Interviewer: Which surface does this binder cover? The target is the N-terminal domain of an AbiEi antitoxin transcriptional regulator from Pseudomonadota, and the starting design is an 86-residue minibinder.

Target: MPEGAGFDQLDMVFQGLASLSPRKLMALLSNCRKVKVIRLFFVFADRHGHAWLKHLDKSKLDFGKGDRQLVKGGKIHPTYRITVPTEFVTMGQGSDDA

Starting design: QKIDPDLLDAGKILIKAMLPDQIDNGKKEAIIKIPIESFRLEAVLSEKGVKVSLFEKNGKEPLESVIIPKSSKNFLKKVLSWEFNQ

Designer: It covers a largely helical, hydrophobic patch that includes target V13, F14, L17, L20, L28, V37 and F41, bordered by lysines K24, K34 and K36. The binder's first helix supplies most of the contacts. All the structures and effects here are computational predictions, not measurements.

Interviewer: Mutations are in the binder, and each round is compared with the working design, the best so far. Would you estimate that D24E improves, impairs or maintains binding?

Designer: It likely impairs binding. Binder D24, in the first helix, forms a salt bridge with target K24, and so does glutamate. The contacts don't explain the drop, though a longer side chain may cost more to hold still.

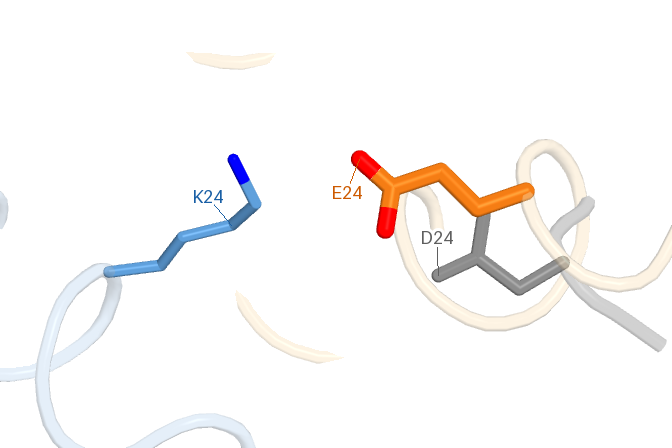
D24E beside target K24, with the old side chain gray, the new one orange and target residues blue. In every panel, a dashed line is a polar contact in that particular model; the text counts only contacts that most of the models share.

Interviewer: Does I34F disrupt association with the target?

Designer: Yes, severe disruption is predicted. Binder I34, on the first strand, only grazes target L10, and with phenylalanine no reliable complex emerges. The ring may crowd the interface or the binder's own core.

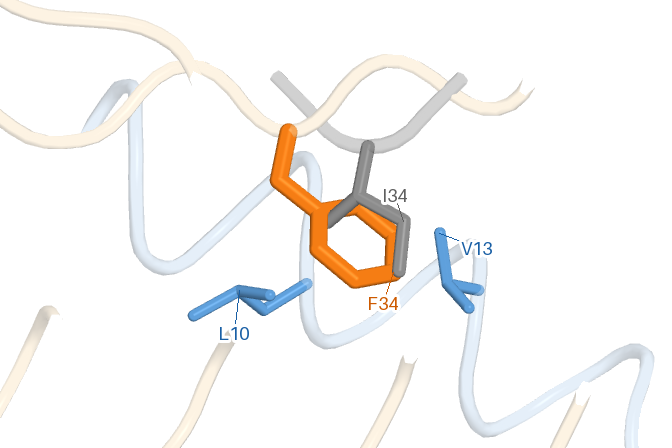
I34F with target L10 and V13.

Interviewer: How does L14P affect recognition of the target?

Designer: Predicted recognition suffers badly. Binder L14 rests against target V13 and F14, while the variant finds no convincing placement. Proline lacks a backbone amide hydrogen, so it probably distorts the first helix besides removing leucine's packing.

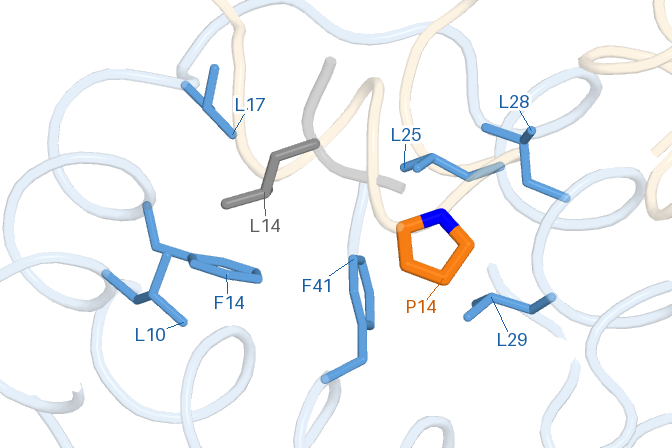
L14P overlaid on the working design's pose, with target L10, F14, L17 and F41.

Interviewer: True or false: P5Q with D9M would favor binding.

Designer: False; the pair is predicted to disfavor it strongly, leaving the binding mode uncertain. In the first helix, binder P5 brushes target K34, while D9 forms a salt bridge with that lysine and touches V37. Methionine cannot pair charges, but either mutation could be responsible.

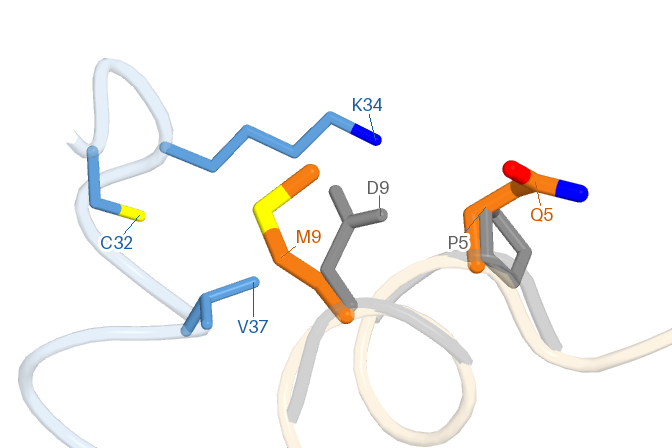
P5Q and D9M overlaid on the working design's pose, with target C32, K34 and V37.

Interviewer: Could D21Q boost affinity?

Designer: Yes, it likely does. Binder D21, in the first helix, hardly reaches target S19. Glutamine hydrogen-bonds to the S19 backbone and lies against target L20. Its extra reach and ability to donate a hydrogen bond seem to outweigh binder D6 losing its packing on target K36 and V37. D21Q enters the working design.

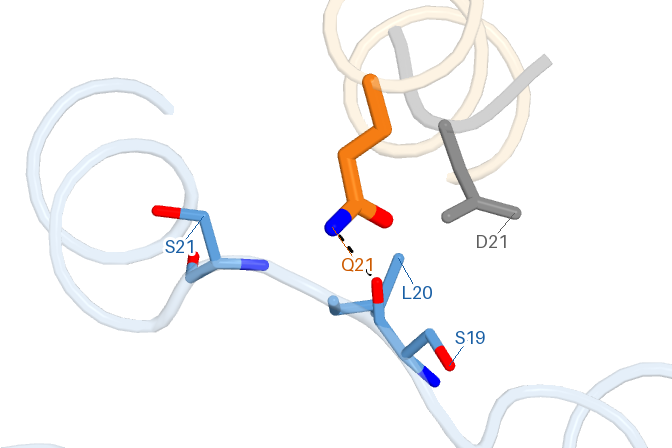
D21Q with target S19, L20 and S21.

Interviewer: What is your estimate for L14Q with A17G?

Designer: They likely impair binding greatly, and no dependable pose results. Binder L14 covers target V13 and F14, and A17 sits against target L20. Glutamine brings a polar group to a greasy surface and glycine tends to loosen helices, so both are suspects.

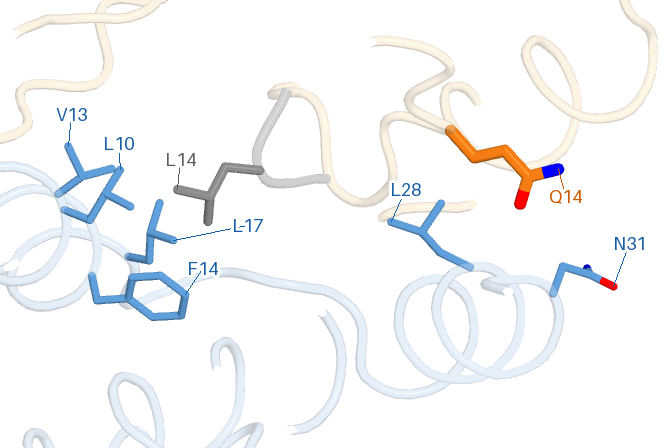
L14Q overlaid on the working design's pose, with target V13, F14 and L17.

Interviewer: Do P35E and I36Q together disrupt association?

Designer: Yes, heavily, in the prediction. On the first strand, binder P35 leans on target Q9 and I36 just skims it. The variant has no clear docking position. Replacing two nonpolar residues with polar ones may unsettle the strand, but their effects can't be separated.

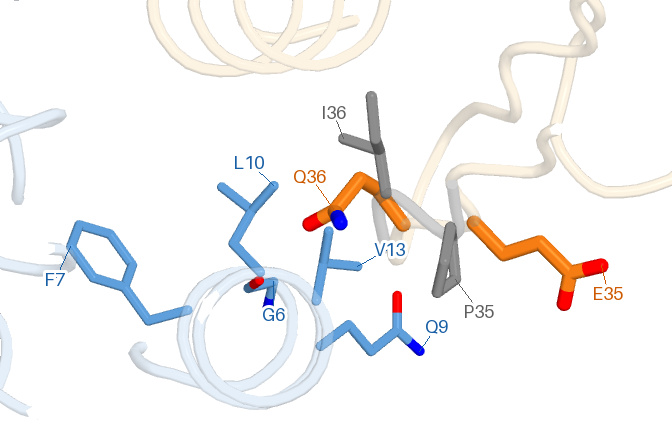
P35E and I36Q with target G6, Q9 and L10.

Interviewer: Can you help me understand what A17Y with L80V does to recognition?

Designer: It is expected to suffer greatly, with no trustworthy complex. Binder A17 meets target L20, whereas L80, in the second helix, only grazes target L28. Tyrosine may be too large for alanine's space, although valine, a poor helix former, could contribute.

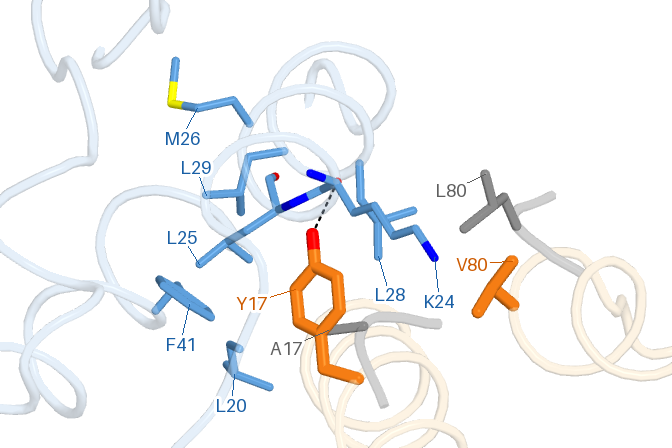
A17Y and L80V with target L20, K24, L25 and L28.

Interviewer: True or false: E37M would favor binding.

Designer: False; it is predicted to disfavor it. This binder loop residue keeps its backbone hydrogen bond to target Q9, and methionine adds contact with target E3. Elsewhere, binder I13 shifts from target L28 to C32, binder L7 leaves target G6, and binder D6 and P20 gain packing. These mixed changes offer no clear explanation.

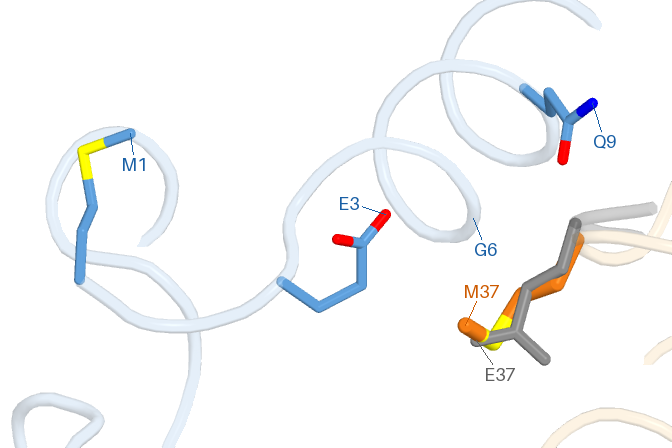
E37M with target M1, E3, G6 and Q9.

Interviewer: Could A17V strengthen binding?

Designer: No, it likely weakens it sharply. Binder A17 nestles against target L20, and with valine the complex can't be placed with confidence. This mutation comes alone, suggesting that the site has little spare room or that branching near the backbone strains the helix.

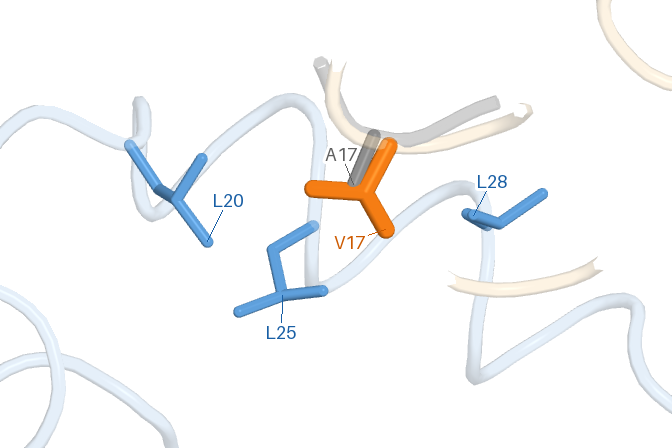
A17V with target L20, L25 and L28.

Interviewer: Does A17L improve, impair or maintain binding?

Designer: It likely impairs it severely, again giving no credible pose in place of alanine's fit against target L20. Leucine suits helices well, so size is the better inference, and it fits valine and tyrosine too.

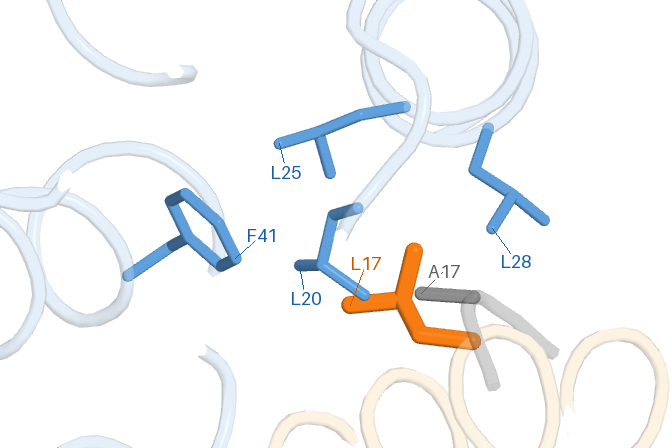
A17L with target L20, L25, L28 and F41.

Interviewer: Does Q21M with D24S disrupt association?

Designer: Yes, a large loss is predicted, and the pose becomes unreliable. Methionine cannot reproduce binder Q21's hydrogen bond to the target S19 backbone, and serine cannot replace binder D24's salt bridge to target K24. Either loss, or both, could matter.

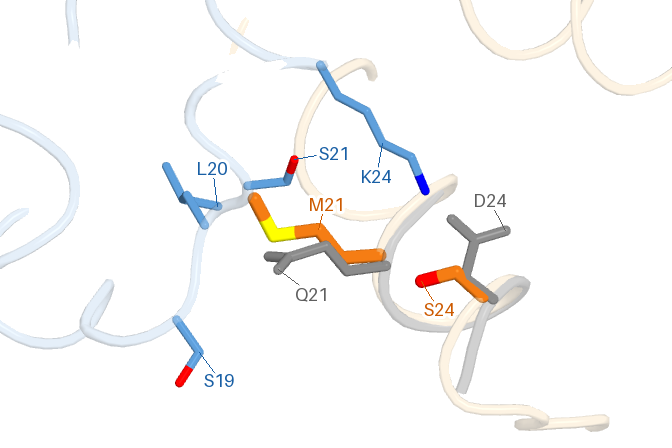
Q21M and D24S overlaid on the working design's pose, with target S19, L20 and K24.

Interviewer: How does recognition respond to A10R with L80M?

Designer: It suffers badly in the prediction, with no settled binding mode. Binder A10, in the first helix, lightly touches target L10, V37 and L40, and binder L80 skims target L28. Burying arginine's charge among hydrophobic residues seems the likelier problem, though this round doesn't isolate it.

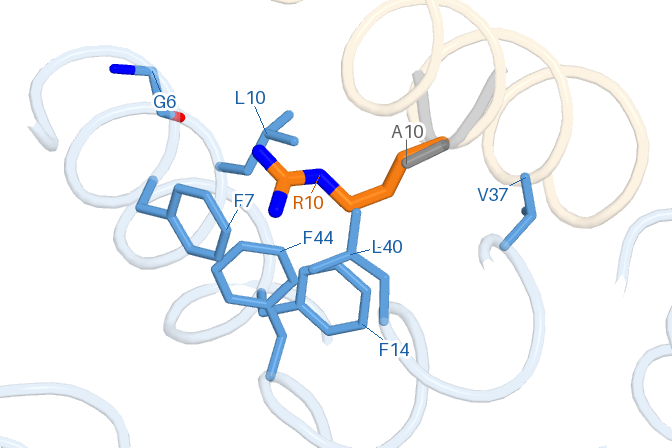
A10R overlaid on the working design's pose, with target L10, F14, V37 and L40.

Interviewer: True or false: L14M with M18T would favor binding.

Designer: False; they are expected to disfavor it greatly. Binder L14 packs against target V13 and F14, and M18, a helical turn along, against target L17. The variant yields no convincing complex. Threonine is shorter and more polar, and methionine floppier than leucine, so either could spoil the fit.

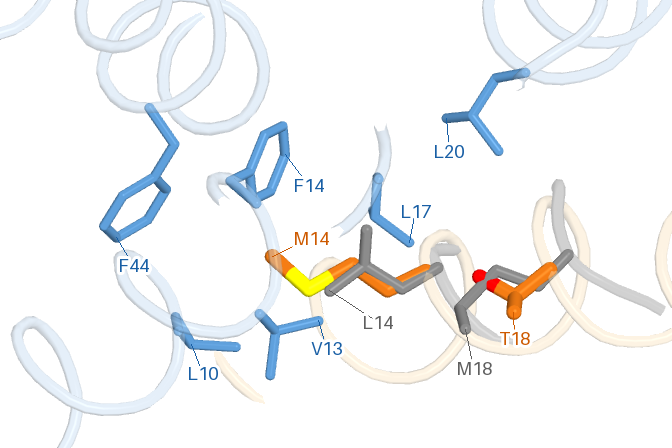
L14M and M18T with target V13, F14, L17 and L20.

Interviewer: Could I13W with M18F boost affinity?

Designer: No, they likely reduce it. At position 13 in the first helix, tryptophan keeps isoleucine's contact with target L28 and adds L29, V37 and F41. Binder F18 meets target L17 as methionine does. Binder D6 regains packing on target K36, but binder L7 loses target G6 and L10, and binder D9 loses target V37. The added bulk may displace the start of the helix.

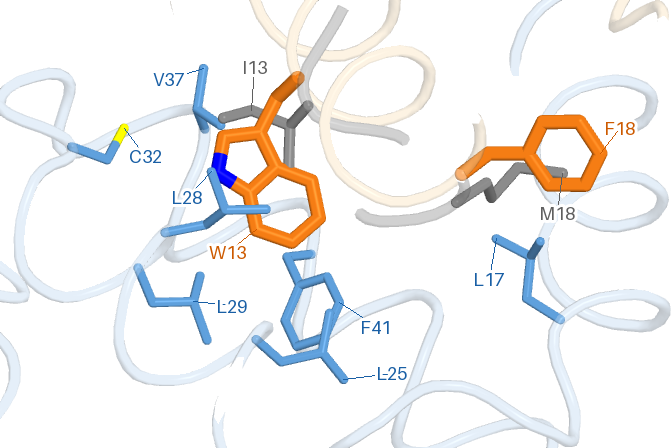
I13W and M18F with target L17, L28, L29, V37 and F41.

Interviewer: How would you estimate the effect of D9M with Q21V?

Designer: They likely impair binding greatly, leaving no reliable pose. The side chains lost are binder D9, which pairs with target K34, and Q21, which hydrogen-bonds to target S19. D9M has now appeared in two such variants, but never alone, so the blame stays open.

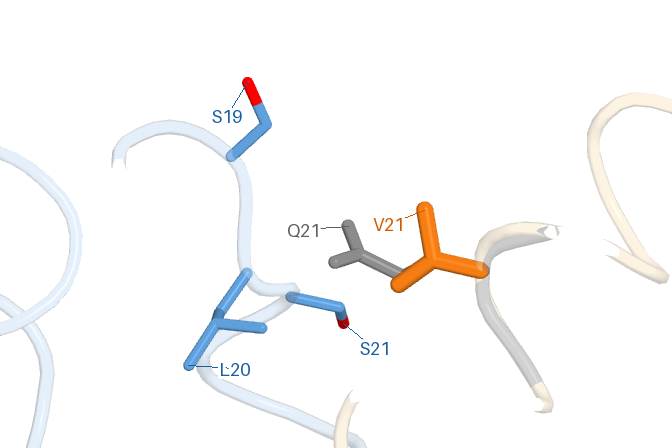
Q21V overlaid on the working design's pose, with target S19, L20 and S21.

Interviewer: Do D9E and E37Q together disrupt association?

Designer: No, they are predicted to promote it. Binder E9 still touches target V37 but gives up aspartate's packing and salt bridge with K34, so that bridge seems dispensable. Binder Q37 retains the backbone hydrogen bond to target Q9. Binder D6 regains packing on target K36 and V37, and binder P20 on target K24. The helix may sit better, though neither mutation can take sole credit. Both join the working design.

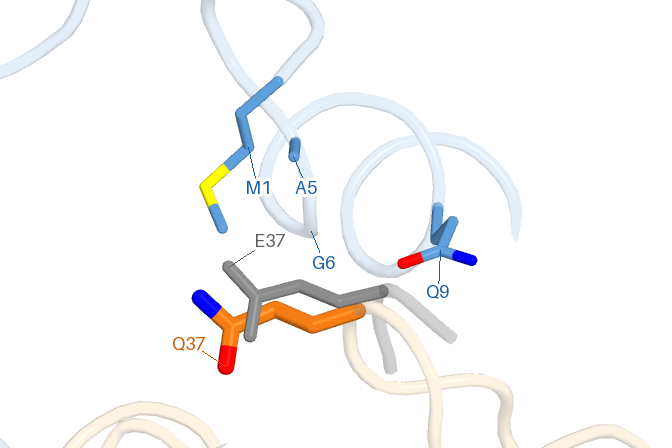
E37Q with target M1, A5, G6 and Q9.

Interviewer: What happens to recognition with A10L and L80M?

Designer: Predicted recognition improves. Where binder A10 makes only glancing contacts, leucine packs into target F14, L40, F41 and F44, apparently filling a hydrophobic pocket. Binder M80 keeps leucine's contact with target L28 and adds K24, while binder I13 loses target F41. The gain belongs to the pair, but it strengthens the suspicion that arginine caused the earlier loss alongside L80M. Both mutations are carried forward.

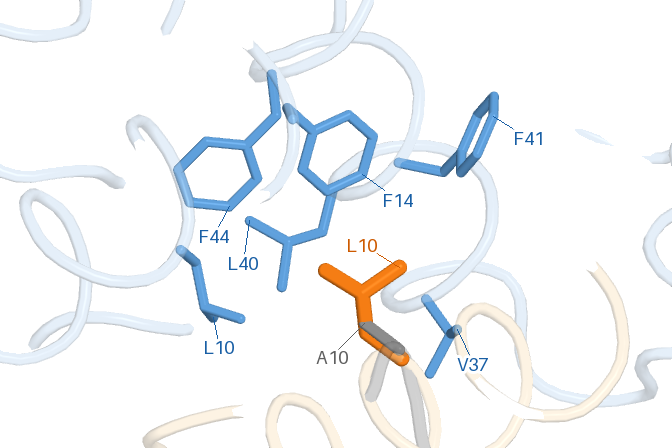
A10L with target F14, L40, F41 and F44.

Interviewer: True or false: M18F alone would favor binding.

Designer: False; predicted binding is about the same. Both side chains lie against target L17. Binder L14 gains target L17 and F41, and binder A17 gains target L25, but binder Q21 loses its packing on target S19. The working design keeps methionine. This tolerance hints that tryptophan drove the drop with I13W and M18F, although the background has changed.

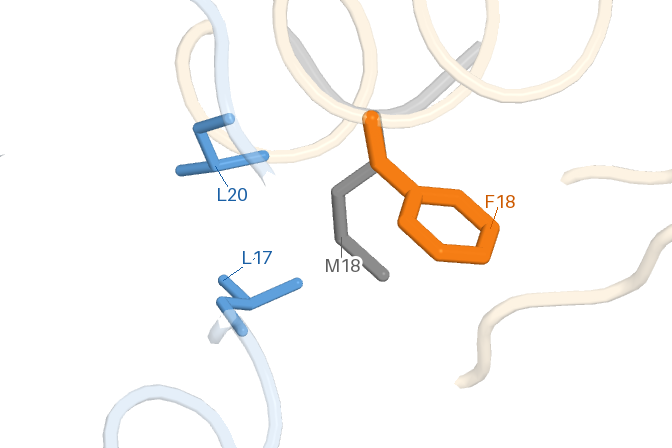
M18F with target L17 and L20.

Interviewer: Which design comes out best overall?

Designer: The one carrying D9E, A10L, D21Q, E37Q and L80M. It is predicted to bind far better than the start, with a confidently modelled interface.

Final design: QKIDPDLLELGKILIKAMLPQQIDNGKKEAIIKIPIQSFRLEAVLSEKGVKVSLFEKNGKEPLESVIIPKSSKNFLKKVMSWEFNQ

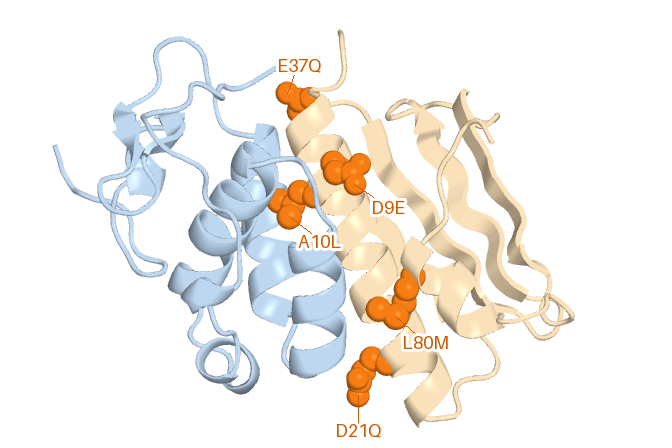
The whole final complex, with the target pale blue, the binder pale orange and side chains that differ from the start as orange spheres.

Interviewer: What does this target want from a binder?

Designer: The predictions favor a helix with well-fitted hydrophobic side chains: binder L10 against target F14, L40, F41 and F44, binder L14 against target F14, and a methionine or phenylalanine at 18 against target L17. Position 17 does best as alanine, and the second helix adds M80 against target K24 and L28.

Around that center, they favor aspartates at binder 6 and 24, pairing with target K36 and K24. Glutamine suits 21, beside target S19, and E9 with Q37 works as a pair, although the final model no longer shows the hydrogen bonds from 21 and 37.

They argue against proline at binder 14, larger residues at 17, phenylalanine at 34, glutamate at 24 and methionine at 37. On the weaker evidence of paired mutations, also avoid arginine at 10, tryptophan at 13 and polar replacements at 35 and 36. Extra bulk appears to pay only where the target has room for it.